# Mutating a nanobody against a bacterial peroxiredoxin

The starting design is a nanobody that rests on loops, strands and a helix of its target, a bacterial thioredoxin-dependent peroxiredoxin.

Target sequence: MPLKPGDPAPDFSLPDGNGNPVNLKDFRGKWVVLYFYPRDNTPGCTTEACGFRDAYADYEASDVVVLGVSTDDAKSHTKFTTKYNLPFPLLTDADGAVSTAYESYGLKKFMGKEYMGISRNTFLIDPDGKIAKVYLKVKPDNHAAQILEDLAALRA

Starting nanobody: QVQLQESGGGLVQPGGSLRLSCAASGSSFIIALGGWYRQDPGKGRELVALINYRGETNYAGSVKGRFTISRDNAKNTVYLEMSSLKPEDTAVYYCNAYALFRSGRVKAFWGQGTQVTVSS

Predicted complex (target, then binder):
């Protein structure tokens, strides 16, 4: 189901790196950047996460929550967070159900290998829990900055 | 409570054809992502084919051009048409479905499996 601006964002409860549930509904009243990424500690995913880290003061100043989602387990997320000093939660979608709800889970092919994996997509969710903007097939460079520009335009 | 029931497996000679069906029972959901997997004893499940809500399909390289996944939304059923079957296709075939409920929640379900045996 293609998500579009105005649609309710699919709800979820996913564990963070400490195993604590993070619920989308907990962020009502705030903007949420929900980004899906293929795998911890790969070049593109590191660039993307570090971009959000480097812009994080601007996100906090704008009352925006950043949440990353992959199928990696809590141990992998903790290592990734610690290694790159990521100031936002990384959430585990172990069976891909939440990623499927966001049309971000499917067949991937890399170096002749086939596996189920997460697509690099980002969803900007408004304080009422509705999709405000969809970013598909995201290129990691400048993504965090582009979202801040788009958010400024949406709030104007 | 979604239940997936596979049917259509059996014994077939190399080069033959089979059609697998996966009927999803229950109410108040749609299949957001349907799929077929297969498994040899003692091994993990291997992806065979996927079909999303819009009917877009993906296939494992080993079956592309020989297998066709399809869906009938009115019957809440996912199909796998298998042709040009090879001994390597011998496996238990499992239906998988990510059911999207009216609440907006998605949950994954698996069938019990149906045996496909390709043997001369």
């Amino acid at each position: 189901m293609p998500l579009k601006p105005g649609d309710p964002a699919p709800d979820f409860s996913l564990p963070d790196g400490n195993g604590n549930p993070v619920n989308l509904k907990d962020f009502r009243g705030k903007w949420v950047v929900l980004y899906f990424y293929p795998r911890d500690n790969t070049p593109g995913c590191t660039t993307e996460a570090c971009g959000f880290r480097d812009a994080y003061a601007d996100y906090e100043a704008s009352d925006v929550v950043v949440l990353g989602v992959s199928t990696d387990d809590a141990k992998s997320h903790t290592k990734f967070t610690t290694k790159y000093n990521l100031p936002f939660p990384l959430l585990t979608d172990a069976d891909g159900a939440v990623s499927t709800a966001y049309e971000s889970y499917g067949l991937k092919k890399f170096m002749g290998k086939e596996y189920m994996g997460i697509s690099r997509n980002t969803f900007l969710i408004d304080p009422d829990g509705k999709i405000a903007k969809v970013y598909l097939k995201v290129k990691p460079d400048n993504h965090a900055a582009q979202i801040l520009e788009d958010l400024a335009a949406l709030r104007a | 409570q979604v239940q997936l029931q596979e049917s259509g497996g059996g014994l077939v000679q190399p080069g033959g054809s089979l059609r697998l069906s996966c009927a999803a029972s229950g109410s108040s959901f749609i299949i957001a992502l349907g799929g077929w997997y297969r498994q040899d004893p003692g091994k993990g499940r291997e992806l065979v084919a996927l079909i999303n809500y819009r009917g877009e399909t993906n296939y494992a390289g080993s079956v592309k051009g020989r297998f066709t996944i399809s869906r009938d939304n009115a019957k809440n059923t996912v199909y796998l048409e298998m042709s040009s079957l090879k001994p390597e296709d011998t496996a238990v075939y499992y239906c998988n479905a990510y059911a999207l409920f009216r609440s907006g929640r998605v949950k994954a379900f698996w069938g019990q499996g149906t045996q496909v045996t390709v043997s001369s």

Numbering runs sequentially along each chain, without an antibody scheme. All structures and binding effects here are computed predictions, not experimental measurements.

The nanobody's Leu47, Leu50 and Asn58 gather around target Leu107, and both leucines also meet target Met116. Its Gly61 backbone hydrogen-bonds to target Glu114. In CDR3, Tyr98 and Val106 lie against the target helix, while nanobody Tyr53 and Leu100 touch target Met1.

## Round 1: Leu100 to isoleucine

What does isoleucine in place of Leu100 do in the nanobody's CDR3?

Result: The variant is a poorer predicted binder. Leucine rests against target Met1, whereas the isoleucine variant cannot be placed reliably. Branching closer to the backbone may suit this loop less well. Leucine stays.

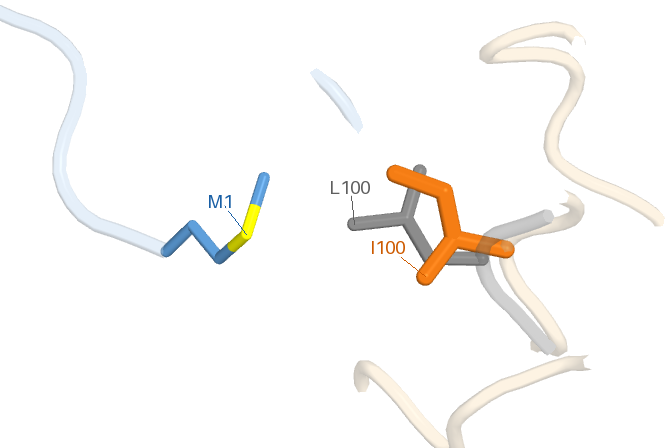
Isoleucine in place of Leu100 near target Met1, with the old side chain gray, the new one orange and the target blue. Dashes in these pictures mark polar contacts in a single prediction; a bond that most other predictions lack is treated as absent in the text.

## Round 2: Ala108 to lysine

How does lysine in place of Ala108 fare in CDR3?

Result: Predicted binding is about the same. Lysine leans on target Asp95, which alanine only grazes, but nanobody Tyr53 loses contact with target Met1. The two effects may cancel, and alanine is kept.

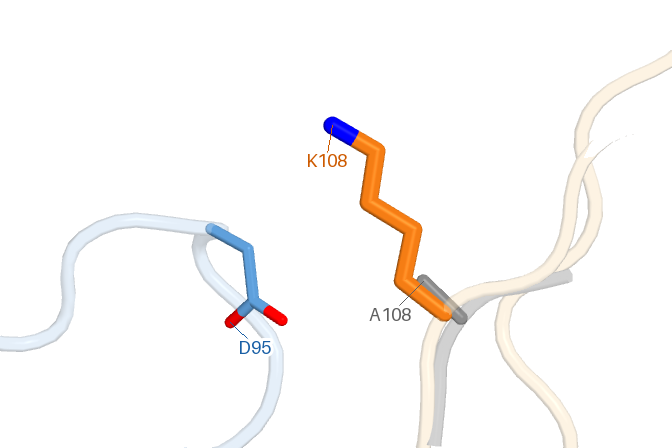
Lysine in place of Ala108, beside target Asp95.

## Round 3: Val106 to tryptophan

What happens with tryptophan in place of Val106, also in CDR3?

Result: The modelled interaction gets much weaker. Valine fits against Ala97, Thr100 and Ala101 of the target helix. Tryptophan yields no dependable pose, probably because its double ring needs too much room, and is dropped.

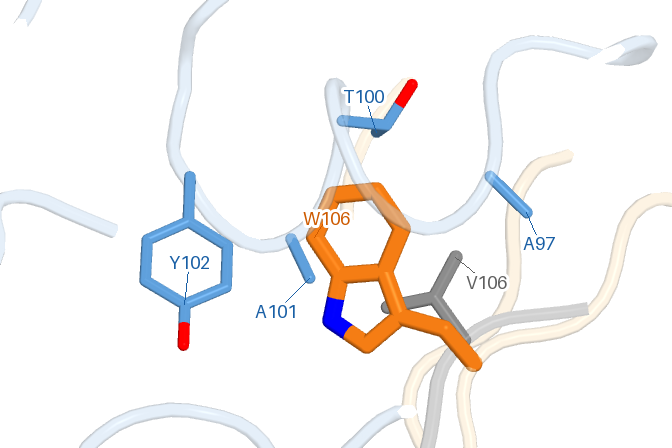
Tryptophan in place of Val106, overlaid on the earlier pose by target Ala97, Thr100 and Ala101.

## Round 4: Leu33 to tyrosine

What about tyrosine in place of Leu33, in CDR1?

Result: This is expected to be a far weaker binder. Leucine only brushes target Thr100, Tyr105 and Met116, yet tyrosine leaves the complex uncertain. The space may not accommodate a rigid ring. Leucine remains.

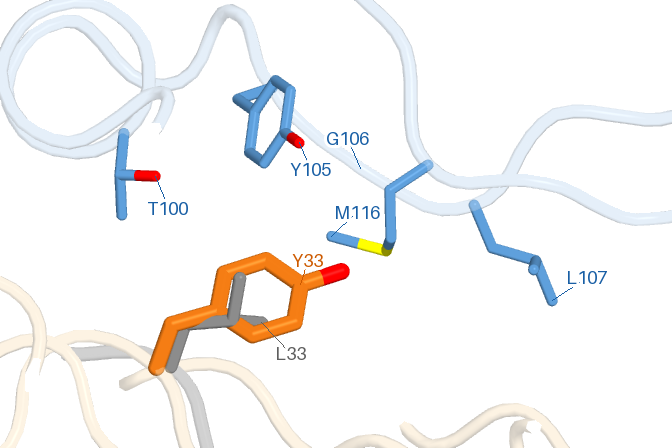
Tyrosine in place of Leu33, near target Thr100, Tyr105 and Met116.

## Round 5: Tyr98 to asparagine

What follows from asparagine in place of Tyr98, in CDR3?

Result: The mutation is predicted to diminish binding greatly. Tyrosine hydrogen-bonds to the backbone of target Asp95 and covers target Ala97, Thr100 and Tyr105. Asparagine is probably too short to do both, and its variant, lacking a reliable pose, is discarded.

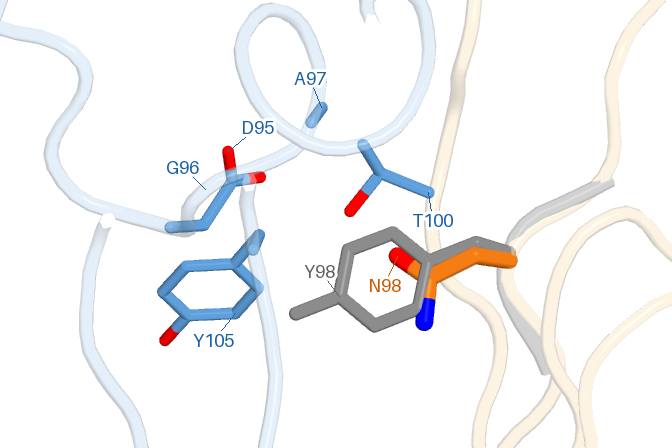
Asparagine in place of Tyr98, overlaid on the earlier pose by target Asp95, Ala97, Thr100 and Tyr105.

## Round 6: Arg54 to methionine

How does CDR2 respond to methionine in place of Arg54?

Result: The nanobody is predicted to bind far more weakly. Arginine scarcely reaches target Pro2, so its contacts do not explain why the methionine variant has no trustworthy placement. The starting design is still the best design so far.

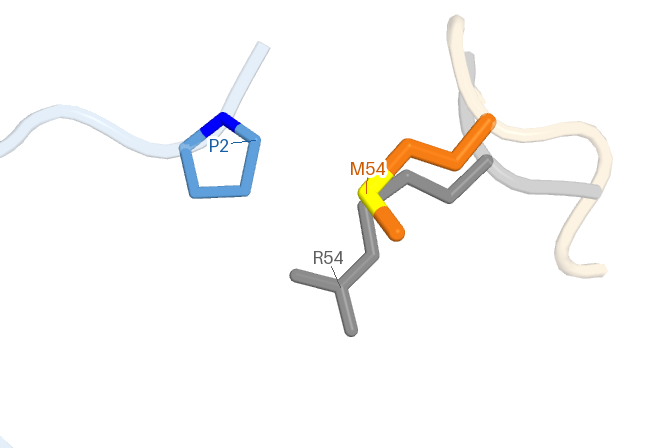
Methionine in place of Arg54, near target Pro2.

## Round 7: Tyr53 to lysine

What does lysine in place of Tyr53 do in CDR2?

Result: The modelled interaction gets stronger. Tyrosine's contact with target Met1 disappears, and lysine only skims target Glu103, but neighbouring nanobody Arg54 now forms a salt bridge with that glutamate. The benefit may therefore be indirect, with a more positive loop settling toward an acidic residue. This becomes the best design so far.

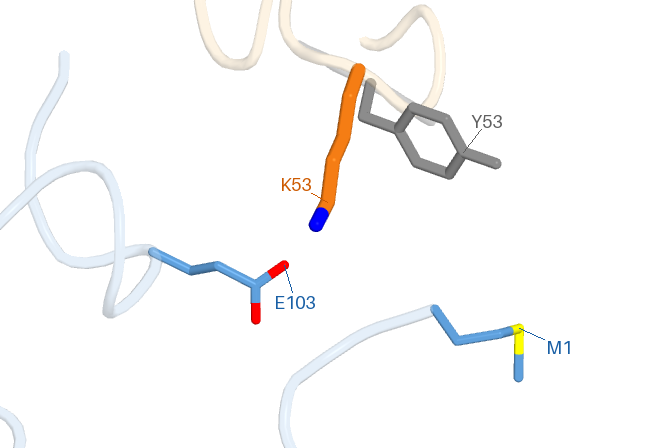
Lysine in place of Tyr53, with target Met1 and Glu103.

## Round 8: Arg54 to tyrosine, Val106 to alanine, Ala108 to serine

What comes of tyrosine in place of Arg54 in CDR2, together with alanine in place of Val106 and serine in place of Ala108 in CDR3?

Result: The combination is predicted to boost binding. Nanobody Tyr54 trades arginine's salt bridge for hydrogen bonds to target Glu103 and the Met1 backbone, and lies against both residues and target Pro2. Nanobody Lys53 takes over the salt bridge.

In CDR3, Ala106 keeps only target Ala97 of valine's three partners, Ser108 meets target Asp95, and Gly104 gains a backbone-to-backbone hydrogen bond with target Asp11. Tyrosine's ring and hydroxyl seem suited to their partly polar patch, but no single mutation can be credited. All three are carried forward.

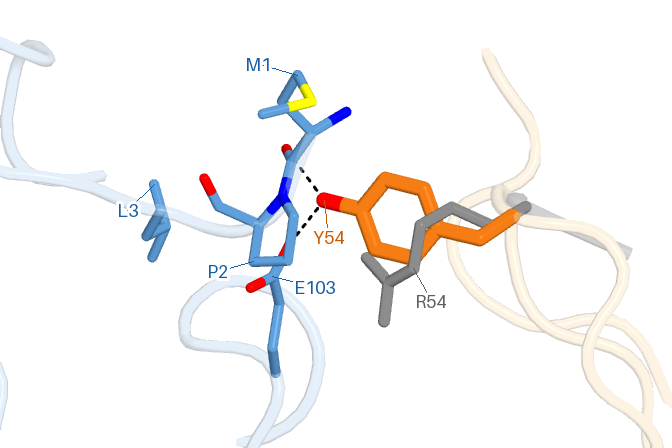
Tyrosine in place of Arg54, with target Met1, Pro2, Leu3 and Glu103.

## Round 9: Tyr98 to tryptophan

How does tryptophan in place of Tyr98 fare in CDR3?

Result: It makes a much poorer predicted binder. Tyrosine bonds to the target's Asp95 backbone and nestles against its Gly96, Ala97, Thr100 and Tyr105, while tryptophan gives no convincing pose. Taken with round 5, this suggests that tyrosine's shape and hydroxyl matter more than bulk. Tyrosine stays.

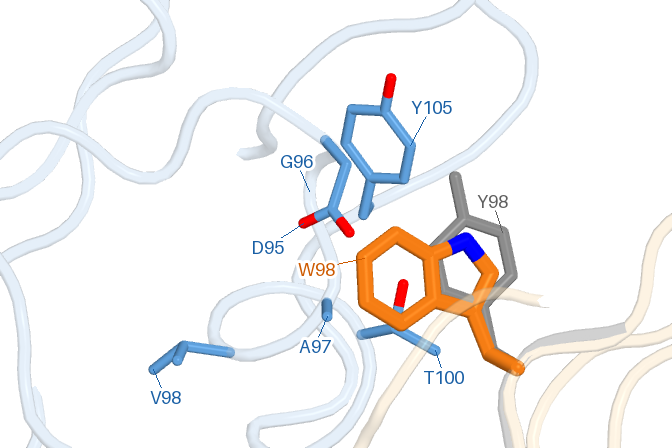
Tryptophan in place of Tyr98, overlaid on the earlier pose by target Asp95, Ala97, Thr100 and Tyr105.

## Round 10: Leu33 to histidine, Asn58 to isoleucine, Tyr59 to leucine

What if CDR1 carries histidine in place of Leu33, while CDR2 has isoleucine in place of Asn58 and leucine in place of Tyr59?

Result: A far weaker binder is expected. Beforehand, Leu33 touches target Thr100, Asn58 touches target Leu107, and Tyr59 grazes target Leu107, Lys109 and Glu114. Afterwards the placement is uncertain, and the three effects cannot be separated. None is kept.

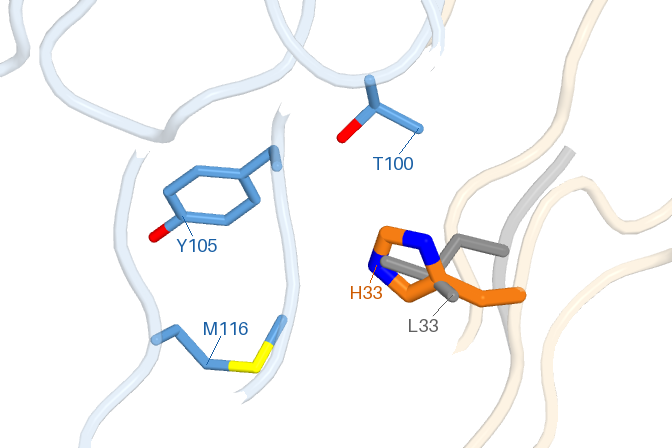
Histidine in place of Leu33, near target Thr100, Tyr105 and Met116.

## Round 11: Leu33 to tryptophan, Gly104 to histidine, Arg105 to asparagine

What about tryptophan in place of Leu33 in CDR1, with histidine in place of Gly104 and asparagine in place of Arg105 in CDR3?

Result: The modelled interaction weakens sharply. In the best design so far, Leu33 meets target Thr100, Gly104 bonds to the target's Asp11 backbone, and Arg105 salt-bridges that aspartate while resting on target Phe12. The variant has no reliable pose and is set aside. Crowding and lost charge are both possible causes.

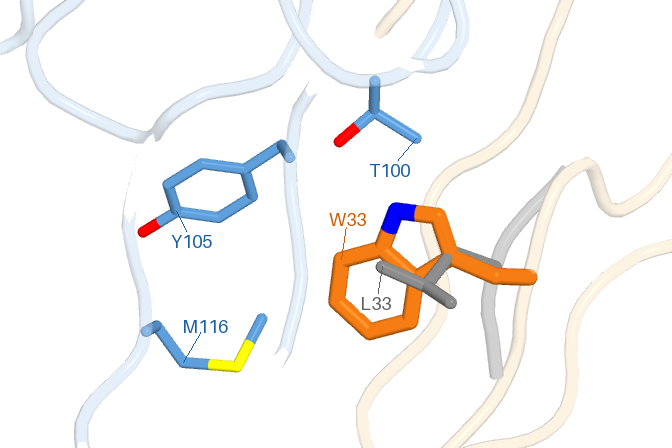
Tryptophan in place of Leu33, overlaid on the earlier pose by target Thr100, Tyr105 and Met116.

## Round 12: Leu100 to isoleucine, Gly104 to aspartate, Ala106 to methionine

How does CDR3 respond to isoleucine in place of Leu100, aspartate in place of Gly104 and methionine in place of Ala106?

Result: This variant is predicted to bind much more weakly. The original residues respectively brush target Ala101, bond to target Asp11 and touch target Ala97, while their replacements cannot be positioned reliably. Aspartate might repel target Asp11, methionine might crowd the helix, and isoleucine is already unfavorable alone in round 1. All are dropped.

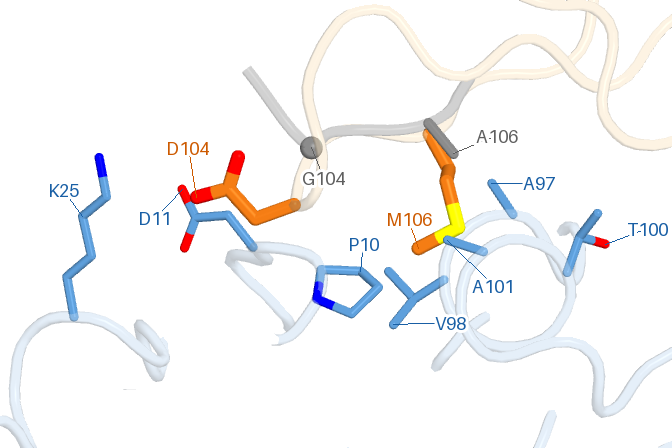
Aspartate in place of Gly104 and methionine in place of Ala106, overlaid on the earlier pose by target Asp11, Ala97 and Ala101.

## Round 13: Asn58 to glutamate

What does glutamate in place of Asn58 do in CDR2?

Result: The nanobody is predicted to bind more tightly. Both side chains lie against target Leu107 and no new salt bridge appears, so the contacts leave the gain unexplained. Glutamate joins the best design so far.

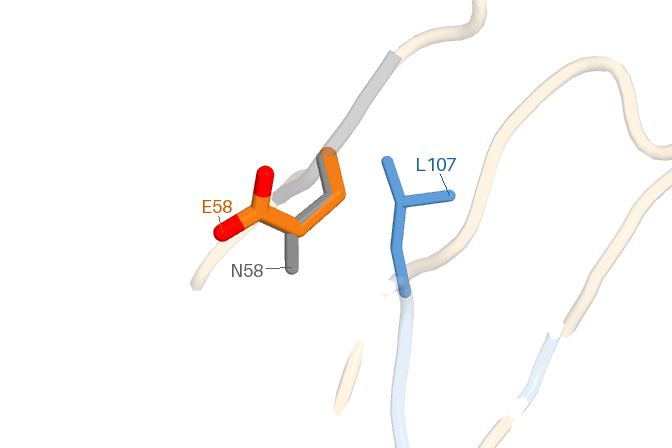
Glutamate in place of Asn58, beside target Leu107.

## Round 14: Arg105 to tyrosine

What happens with tyrosine in place of Arg105, in CDR3?

Result: The mutation is predicted to diminish binding. Tyrosine preserves contact with target Asp11 and Phe12 but loses the salt bridge to the aspartate, suggesting that the charge matters. Arginine is retained.

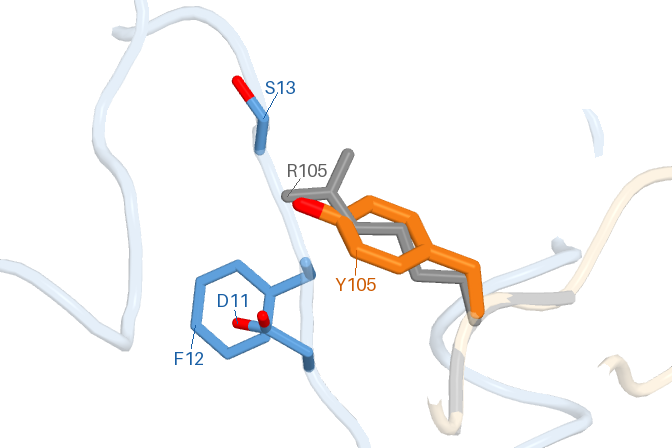
Tyrosine in place of Arg105, with target Asp11, Phe12 and Ser13.

## Round 15: Gly104 to arginine

How does arginine in place of Gly104 fare in CDR3?

Result: The modelled interaction is essentially unchanged. Glycine by now only skims target Pro10, Asp11 and Ala101. Arginine reaches target Pro8 and bonds backbone to backbone with target Asp11. Nanobody Ser108 regains contact with target Asp95, but nanobody Arg105 leaves target Phe12, perhaps offsetting the gains. Glycine stays.

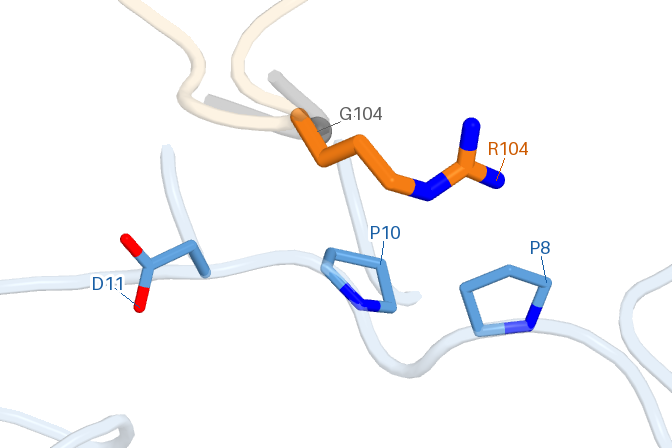
Arginine in place of Gly104, near target Pro8, Pro10 and Asp11.

## The final design

The best design overall carries Lys53, Tyr54, Glu58, Ala106 and Ser108. It is a far better predicted binder than the starting nanobody, and its interface is modelled with confidence.

Final sequence: QVQLQESGGGLVQPGGSLRLSCAASGSSFIIALGGWYRQDPGKGRELVALINKYGETEYAGSVKGRFTISRDNAKNTVYLEMSSLKPEDTAVYYCNAYALFRSGRAKSFWGQGTQVTVSS

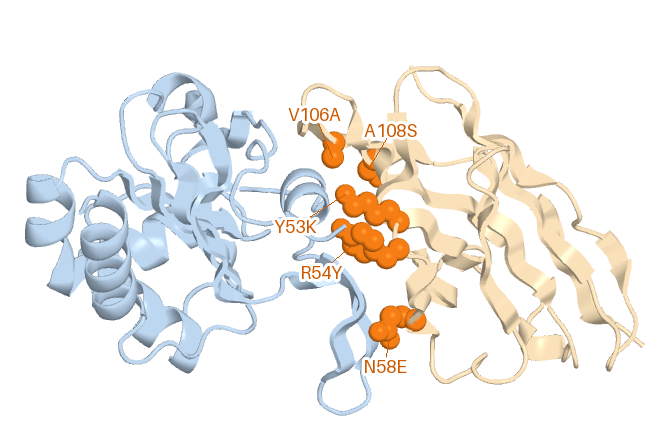
The final complex, with the target pale blue, the nanobody pale orange and the mutated side chains as orange spheres.

## What does this target want from a binder?

The predictions favor a central tyrosine at binder position 98, bonded to the target's Asp95 backbone and lying against its helix. Binder Leu47 and Leu50 cover the hydrophobic target residues Leu107 and Met116, and binder Gly61 bonds to target Glu114, although these three positions are untested. Nearby, glutamate is preferred to asparagine at binder position 58.

Around this core, the predictions favor positive side chains facing acidic ones: binder Lys53 with target Glu103, and binder Arg105 with target Asp11. Binder Tyr54, introduced in combination, supplies packing and hydrogen bonds at the target's N-terminus.

On the binder, they argue against replacing Tyr98, removing the charge at 105, or using methionine at 54 or isoleucine at 100. Beside the target helix they favor modest side chains, with leucine rather than a ring at binder position 33 and alanine or valine rather than anything bulky at 106.